Q: The target is a DUF3630 family protein from Hymenobacter: MQIDFIEPWAAVGGEQASIEEELRRELSSDNALYGINLRALGRRVDCDDVLFETLSENVNFRLALVHLTWSGMAELRLWPSTKLFANTEEFVTQMLMDAQGYNS

The starting antibody Fv, numbered sequentially along its heavy (H:) and light (L:) chains, is: VH: QVHLQQSGAELLRPGTSVKMSCKASGYNFTHFPIGWTKQRPGHGLEWIGDIHPIFGIINYNEKFKGKATLTADKSSSTAYMQFSSLTSEDSAIYYCARRFRFSPFSNDGGYWGQGTSVTVSS VL: DIILTQDELSNPVTSGESVSISCRSSKSLGNYDGYTYLNWFLQRPGQSPQLLIYLGSIRASGVSDRFSGSGSGTDFTLEISRVKAEDVGVYYCQQYRYNRLTFGGGTKLEIK

Predicted structure:
């Protein structure tokens, strides 16, 4: 999946594996993302928000926006904070809002 | 237990540079950003910047771009800040601090170093 | 950059009374998760800053229940009940919704 990120969003680079490992550490077995195969696509440069793509076909979302805590440990059910998107178009709406707030 | 140990006081001449250190212990250094804060006598707290050890991403207060250089050494769990072209206005106490966790379910009390006093005199 | 404005207390506070300290932000500090990304710190004379409140209202570990934080969006308040001599110092708000962190100018608490 390709997304043309605009500031403050940028594509992840060499940090992809570290981000994905941190998400795994933060997810408890009660979290809706637990056990789902996720790949980091992008991140905000001004906060700890990361966009993940699901690689699984049997889930009802394609993208997850996650606010990582960087705690290195499993969080309780509501954390890390997550917003789910059914498709790229839904995320683009969020990204445009983020860009507007970033520039204001 | 989380601890941030800063390097000792510095007495320096104008126009020189200084590199101060912040050694972390009691946690996984690479998982938390280290932020740096300036406090001149009788003044408030002024954020200089922070470094994300995992990403290598550095965020600077615009005022300190070109003045401060933040680095981190993962093997020694130590963050560094270098100031260049020192003036009397750089005389201050400089704090390092581990970035606070964002989760409301974490028992995190915030962790600051003891401060490094820098005095710039001619 | 995010500007945080703190008002001065006009007079020293009487020991045992309550005090309110305000902080106003130039941008909303809320997030889609419903939390407010604001810290409160106390710096006692000669000491490093101490975290009192995070996420706008949650007391840090070991902090007395005499301290409480409230507010959302752009307007925030730190309440200190039964003020004690050990509460003397400067109180700073700090935003961390955005990585370019900023502090308020500080509010000095004195007891008379």
């Amino acid at each position: 999946m390709q997304i043309d990120f605009i500031e403050p969003w940028a594509a992840v680079g060499g940090e992809q594996a570290s981000i994905e490992e941190e998400l795994r550490r933060e997810l408890s077995s009660d979290n809706a993302l637990y056990g789902i195969n996720l790949r980091a696509l992008g991140r905000r440069v001004d906060c700890d928000d990361v966009l993940f793509e699901t690689l699984s076909e049997n889930v009802n979302f394609r993208l997850a926006l996650v606010h990582l805590t960087w705690s290195g440990m499993a969080e309780l059910r509501l954390w890390p904070s997550t917003k789910l998107f059914a498709n790229t178009e839904e995320f683009v709406t969020q990204m445009l809002m983020d860009a507007q707030g970033y520039n204001s | 237990q989380v601890h941030l140990q800063q390097s000792g006081a510095e007495l320096l001449r104008p126009g020189t540079s200084v590199k101060m250190s912040c050694k972390a212990s009691g946690y996984n250094f690479t998982h938390f950003p280290i932020g740096w804060t300036k406090q001149r006598p009788g003044h408030g707290l002024e954020w200089i910047g922070d470094i994300h050890p995992i990403f290598g991403i550095i965020n600077y207060n615009e005022k300190f771009k070109g003045k401060a250089t933040l680095t981190a050494d993962k093997s020694s769990s130590t963050a560094y800040m270098q100031f260049s072209s020192l003036t009397s206005e750089d005389s201050a106490i400089y704090y390092c601090a581990r970035r606070f966790r964002f989760s409301p379910f974490s028992n995190d009390g915030g962790y600051w170093g003891q401060g490094t006093s820098v005095t710039v005199s001619s | 950059d995010i500007i945080l404005t703190q008002d001065e207390l006009s007079n020293p506070v009487t020991s045992g009374e309550s005090v309110s300290i305000s902080c106003r932000s130039s941008k909303s500090l809320g997030n889609y998760d419903g939390y407010t990304y604001l810290n409160w710190f106390l710096q006692r004379p000669g000491q490093s800053p101490q975290l009192l409140i995070y996420l706008g209202s949650i007391r840090a570990s070991g902090v007395s229940d005499r301290f409480s934080g409230s507010g959302s969006g752009t307007d925030f308040t730190l309440e200190i009940s039964r003020v004690k001599a050990e509460d003397v110092g400067v109180y700073y708000c700090q935003q961390y919704r955005y990585n370019r962190l900023t502090f308020g100018g500080g509010t000095k608490l004195e007891i008379k």

A: All structures and binding effects here are computed, not measured.

Q: Determine whether a mutant with H:I57D and L:N31S retains, exceeds or falls short of the predicted binding of the starting template. H:Ile57 in CDR-H2 has no steady contact, and L:Asn31 in CDR-L1 grazes the target's His67.

A: It falls short, and the model cannot place it reliably on the target. Neither old residue makes much contact, so the contacts don't explain the loss.

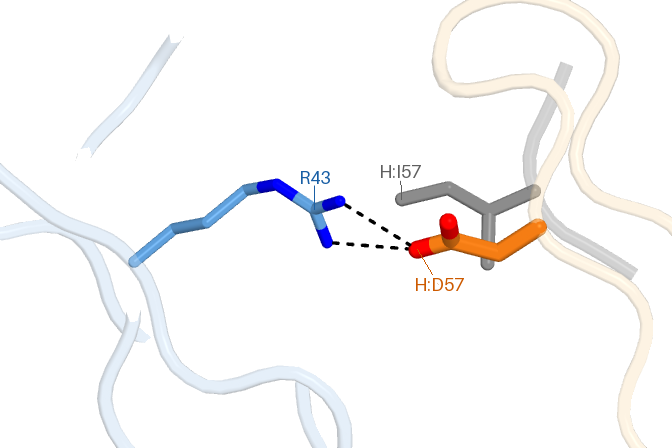
H:I57D near Arg43, with the old side chain gray, the new one orange and target residues, named without a prefix, blue. Throughout, dashed lines are the polar contacts of just the one model drawn; the description keeps to bonds found in a majority of the models.

Q: Should I expect L:Y98L to boost binding? L:Tyr98 in CDR-L3 rests against the target's Asp46.

A: No, expect about the same, so the template stays. Leucine only brushes Arg44 and Asp46, while H:Arg101 picks up Trp70. The aromatic ring seems dispensable here.

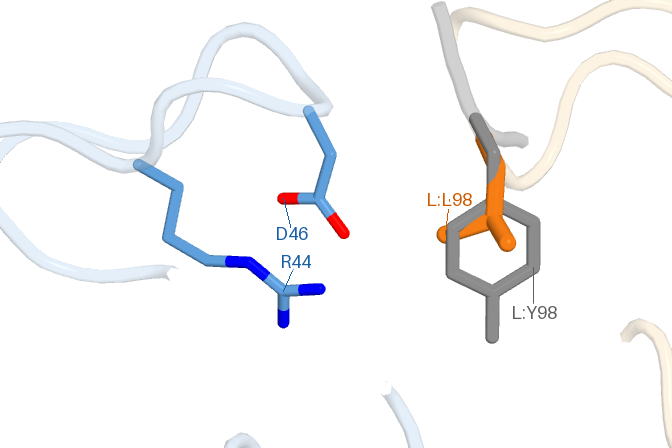
L:Y98L with Arg44 and Asp46.

Q: What would you expect from H:S106R? H:Ser106 in CDR-H3 has no lasting contact with the target.

A: Expect weaker binding, with no dependable pose. A long, charged side chain may crowd the loop or alter its shape, though the contacts offer no explanation.

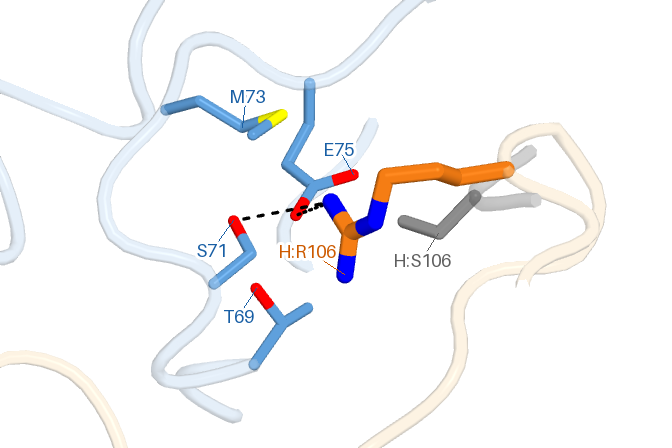
H:S106R with Thr69, Ser71, Met73 and Glu75.

Q: Rate H:R101Y for its effect on binding. H:Arg101 in CDR-H3 lies against Ser71 and Met73 in a target loop.

A: Harmful, by prediction, and the docking becomes uncertain. A broad, rigid ring may fit poorly where a flexible arginine lies.

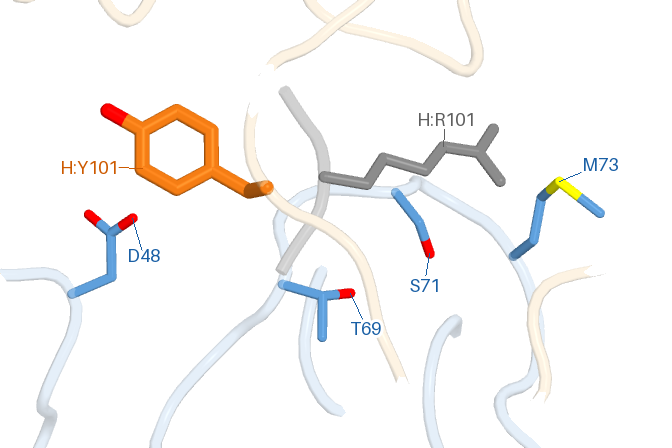
H:R101Y with Asp48, Thr69, Ser71 and Met73.

Q: Does pairing H:I54W with H:N59Y favour binding or disfavour it? Neither CDR-H2 residue touches the target consistently.

A: The prediction disfavours it and gives no reliable pose. The added aromatic bulk may be hard to accommodate, but neither change can be singled out.

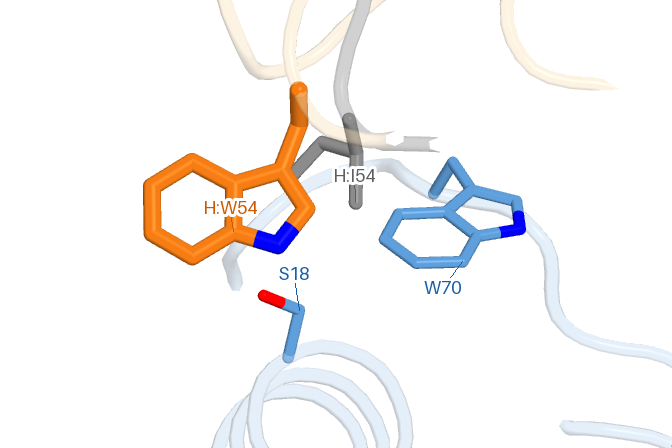
H:I54W with Ser18 and Trp70, the mutant laid onto the template's pose.

Q: Following L:Y35L, how does binding compare with the template's? L:Tyr35 in CDR-L1 packs against the target's Trp79.

A: It is predicted to bind worse, without a clear pose. Leucine is hydrophobic but lacks tyrosine's flat face and hydroxyl, which probably suit the indole of Trp79.

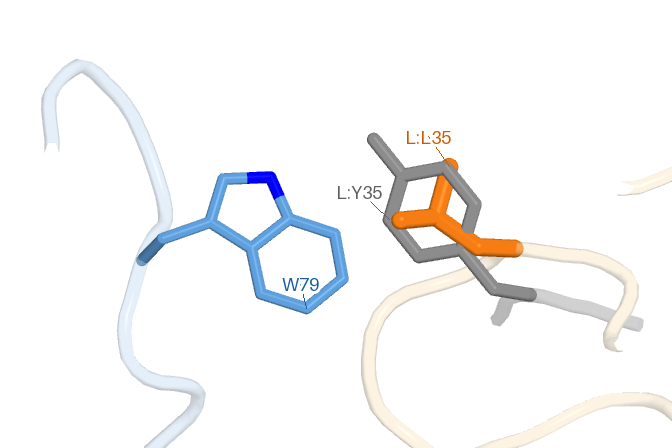
L:Y35L with Trp79.

Q: Does H:I54T with L:Y32Q retain, exceed or fall short of the template's binding? H:Ile54 has no steady partner. L:Tyr32 in CDR-L1 covers Leu65, Ser81, Thr82 and Lys83 and hydrogen-bonds to the backbone of His67.

A: It falls short in the model, which finds no convincing pose. Losing a ring that covers so much surface is the likelier cause, though the threonine could contribute.

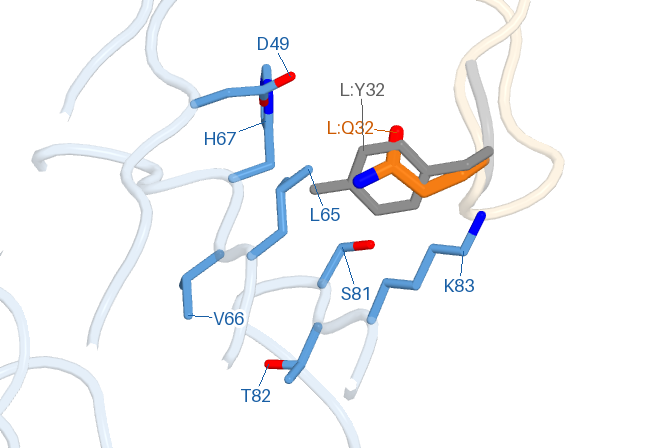
L:Y32Q with Asp49, Leu65, Val66, His67, Ser81, Thr82 and Lys83.

Q: Should I expect a boost in binding from H:I54F and H:I57Y together? Neither isoleucine is in regular contact with the target.

A: No, expect a decline and an uncertain pose. The contacts don't reveal why, or which ring is responsible.

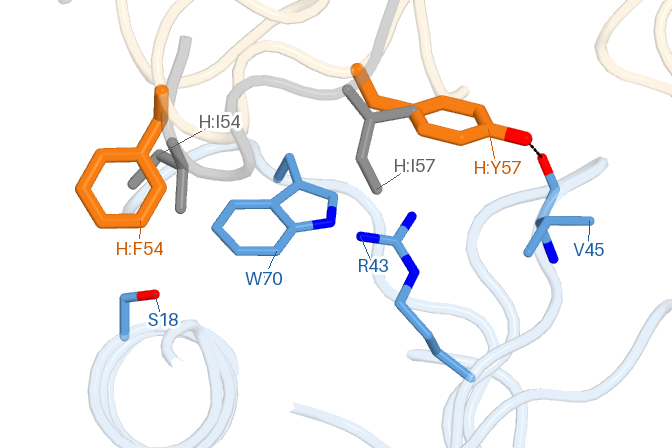
H:I57Y and H:I54F with Ser18, Arg43, Val45 and Trp70.

Q: What would you expect if L:Y98K replaced the tyrosine that rests on Asp46?

A: Expect weaker binding, with no trustworthy pose. Asp46 might look like a partner for lysine, but the target's Arg44 is also nearby. Since neutral leucine is tolerated, charge repulsion is a plausible cause.

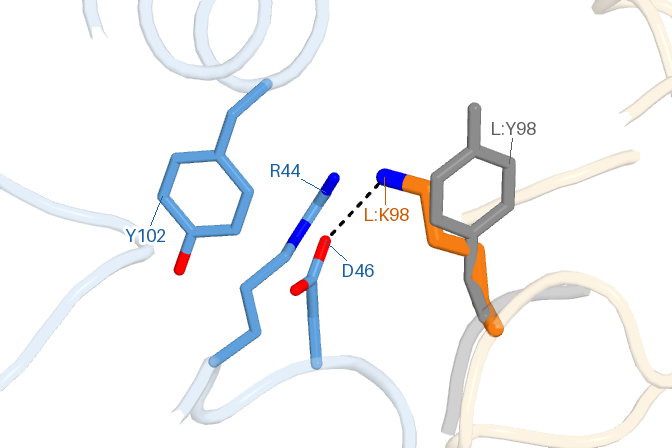
L:Y98K with Arg44, Asp46 and Tyr102.

Q: Rate H:F105Y combined with L:Y32W. H:Phe105 in CDR-H3 packs against Leu76 and Trp79, while L:Tyr32 lies over Leu65 and Ser81 to Lys83 and bonds to the His67 backbone.

A: Highly beneficial to predicted binding, and this mutant becomes the template. H:Tyr105 keeps its neighbours and adds Arg77. L:Trp32 gives up the backbone bond but hydrogen-bonds to Asp49 and extends its packing to Asp49, Val66 and His67. The larger indole, with its NH donor, probably covers these target strands better, though the two changes share the credit.

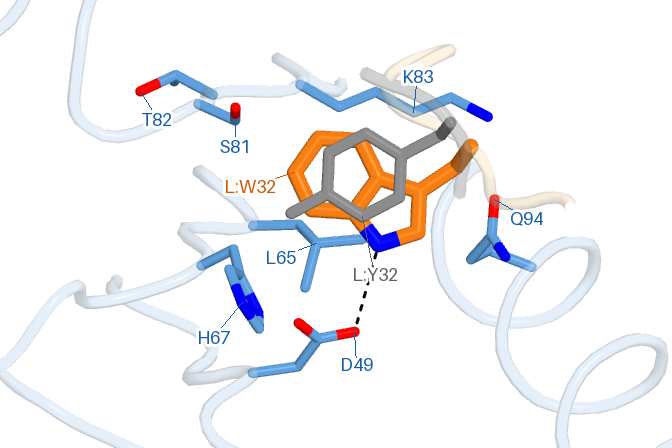
L:Y32W with Asp49, Leu65, His67, Ser81, Thr82, Lys83 and Gln94.

Q: Does L:W32Q favour binding or disfavour it? It replaces the indole that bonds to Asp49 and spans Leu65 to His67 and Ser81 to Lys83.

A: The prediction strongly disfavours it, and no reliable pose remains. Glutamine can donate a hydrogen bond but cannot supply that broad surface. This single change suggests that L:32 anchors the interface.

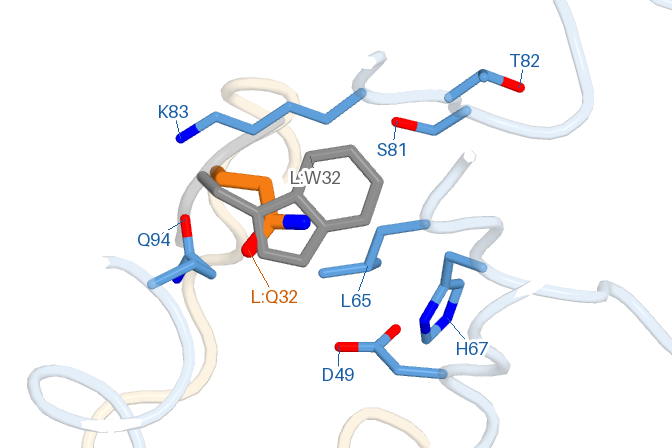
L:W32Q with Asp49, Leu65, His67, Ser81, Thr82, Lys83 and Gln94.

Q: Following L:W32Y and L:N99R, how does binding compare with the template's? L:Trp32 holds Asp49 and the strands beside it. L:Asn99 in CDR-L3 touches Asp46 and Cys47, bonding backbone to backbone with Asp46.

A: It is predicted to bind far worse. L:Arg99 keeps those contacts and adds a salt bridge to Asp48 and a bond to the Cys47 backbone. L:Tyr32 bonds to the backbones of His67 and Ser81 but loses Asp49 and some packing. The new bonds may not make up for the indole, although arginine could carry its own cost.

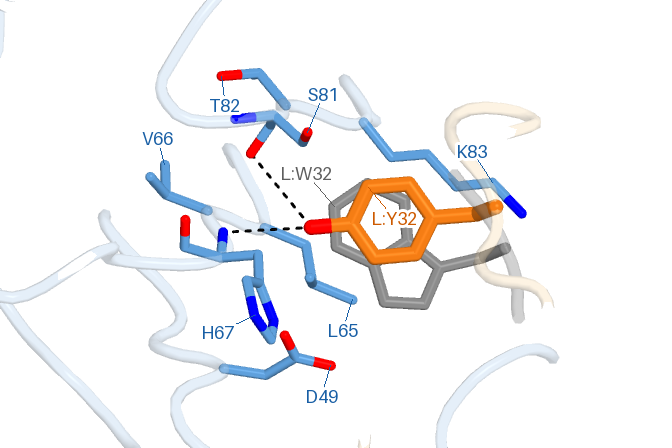
L:W32Y with Asp49, Leu65, Val66, His67, Ser81, Thr82 and Lys83.

Q: Determine where H:F55I with H:R101P stands against the template's binding. In this template, H:Phe55 in CDR-H2 touches Ser18, and H:Arg101 touches Ser71 and forms a salt bridge with Glu75.

A: It roughly retains the predicted binding, and the template is kept. H:Ile55 meets Glu15 and Trp70, H:Pro101 has no steady contact, and L:Tyr37 loses Trp79. Either the salt bridge contributes little or the changes offset each other.

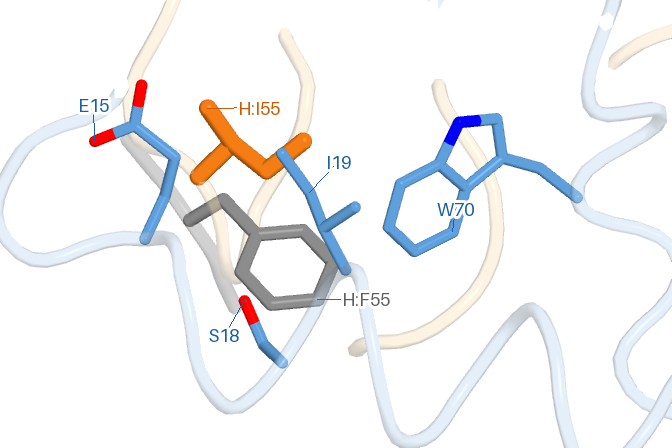
H:F55I with Glu15, Ser18, Ile19 and Trp70, the template laid onto the mutant's pose.

Q: Should I expect L:R97Y to boost binding? L:Arg97 in CDR-L3 currently forms a salt bridge with Asp49.

A: Yes, a boost is predicted, and this becomes the template. Tyrosine hydrogen-bonds to Asp49 and packs against Cys47 and His67. It probably gains by keeping the acid partnered while adding surface and removing a positive charge near Arg44.

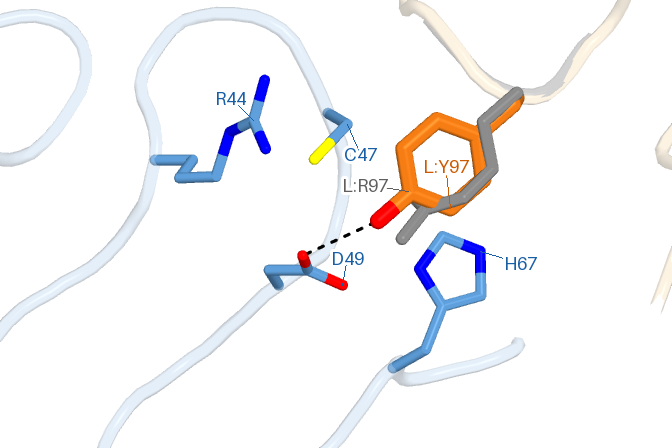
L:R97Y with Arg44, Cys47, Asp49 and His67.

Q: What would you expect from H:F102Q? H:Phe102 in CDR-H3 leans on the target's Thr69.

A: Expect stronger binding, so the change is carried forward. Glutamine still touches Thr69 and now hydrogen-bonds to its backbone. H:Ser103 gains a bond to Glu75, while H:Tyr105 loses Leu76. A polar side chain seems to suit the exposed backbone of this target loop better than a ring does.

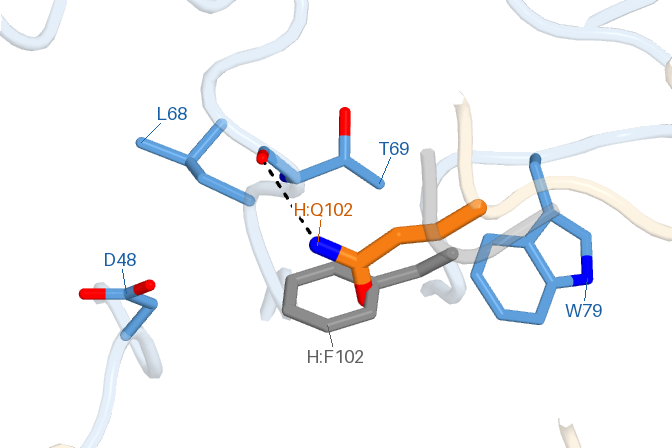
H:F102Q with Asp48, Leu68, Thr69 and Trp79.

Q: Rate H:S103V. H:Ser103 in CDR-H3 nestles against Glu75, Leu76 and Trp79, hydrogen-bonding to Glu75 and the Leu76 backbone.

A: Harmful to predicted binding, so serine stays. Valine keeps only Trp79, and L:Tyr37 loses its own contact with that residue. H:Tyr105 takes over the bonds to Glu75 and Leu76, apparently without making up the loss. The site seems to need a small side chain with a hydroxyl.

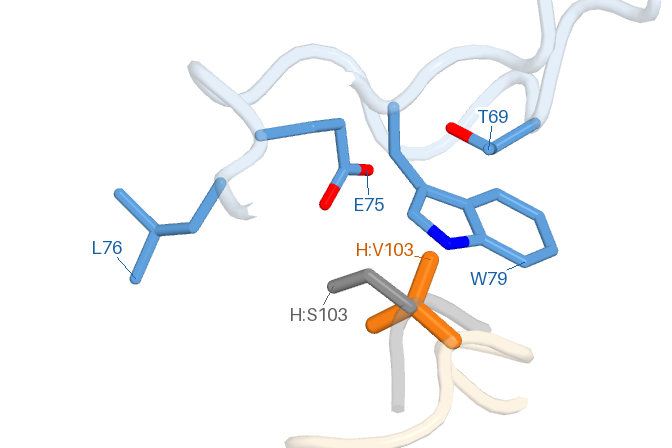
H:S103V with Thr69, Glu75, Leu76 and Trp79.

Q: Does H:I54R with H:I57F favour binding or disfavour it? In the present template, H:Ile54 grazes Arg25 and H:Ile57 touches Trp70.

A: The prediction favours it, and both changes enter the template. H:Arg54 forms a salt bridge with Glu21, despite sitting near the like charge of Arg25. H:Phe57 keeps Trp70 and reaches Glu15 and Ser18, and L:Tyr98 picks up Asp46 again. CDR-H2 probably grips the target helix better, though the two contributions can't be separated.

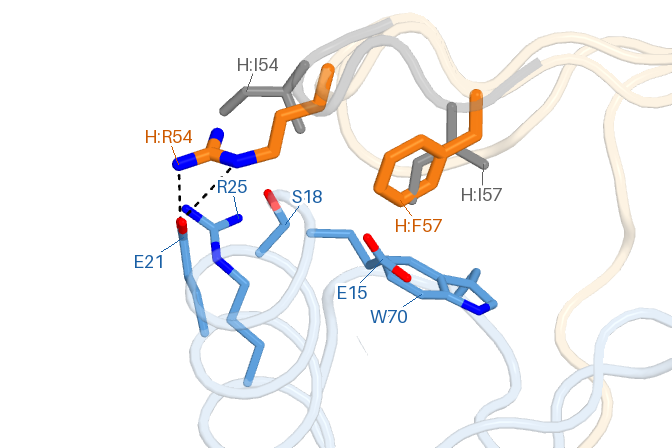
H:I57F and H:I54R with Glu15, Ser18, Glu21, Arg25 and Trp70.

Q: Following H:Y105F and L:Y97R, both returns to starting residues, how does binding compare with the template's? H:Tyr105 touches Arg77, and L:Tyr97 packs against Cys47 and His67 and bonds to Asp49.

A: It is predicted to bind worse, so both tyrosines stay. H:Phe105 touches Leu76 and Arg77, while L:Arg97 loses the tyrosine's contacts and sits near Arg44. The heavy chain gains contacts with Met73 and Glu22, but H:Phe32 loses Ser71, and bonds to Thr69 and Glu75 disappear. The earlier gain from L:R97Y alone points to L:97, without clearing H:105.

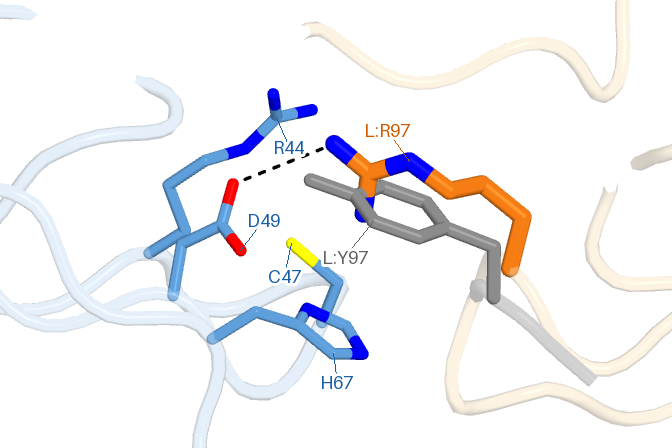
L:Y97R with Arg44, Cys47, Asp49 and His67.

Q: Which design comes out best overall?

A: The one carrying H:I54R, H:I57F, H:F102Q, H:F105Y, L:Y32W and L:R97Y. It has a confidently modelled interface and is predicted to bind far better than the start: VH: QVHLQQSGAELLRPGTSVKMSCKASGYNFTHFPIGWTKQRPGHGLEWIGDIHPRFGFINYNEKFKGKATLTADKSSSTAYMQFSSLTSEDSAIYYCARRFRQSPYSNDGGYWGQGTSVTVSS VL: DIILTQDELSNPVTSGESVSISCRSSKSLGNWDGYTYLNWFLQRPGQSPQLLIYLGSIRASGVSDRFSGSGSGTDFTLEISRVKAEDVGVYYCQQYYYNRLTFGGGTKLEIK

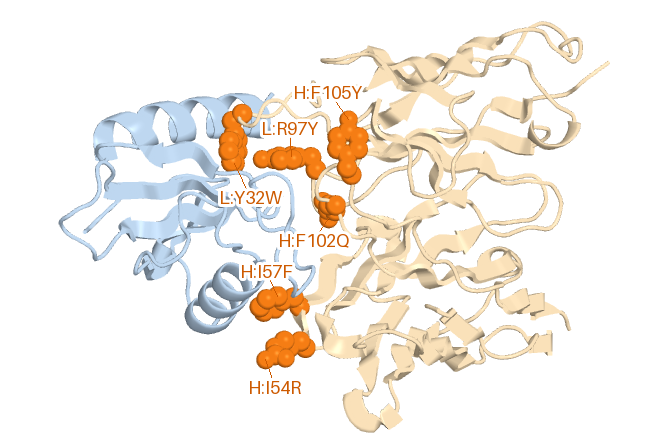
The whole final complex, with the target pale blue, the binder pale orange and side chains that differ from the start as orange spheres.

Q: What does this target want from a binder?

A: The predictions favour a large aromatic at L:32, with tryptophan in the best designs, covering Leu65 to His67 and Ser81 to Lys83. It and tyrosine at L:97 both hydrogen-bond to Asp49. Tyrosine at L:35 suits Trp79.

Along the target loop from Thr69 to Trp79, they favour hydrogen-bonding side chains: glutamine at H:102 and a small serine at H:103. Tyrosine at H:105 meets Arg77, though its own benefit is unproven. At the helix, they favour arginine at H:54 facing Glu21, paired with phenylalanine at H:57 bridging Glu15, Ser18 and Trp70.

They argue against shrinking L:32 or L:35, placing positive charge near Arg44 at L:97 or L:98, and using tyrosine at H:101, valine at H:103 or arginine at H:106. An extra salt bridge is no guarantee of a gain, and the modelled interface seems to do best where close packing and hydrogen bonding come together.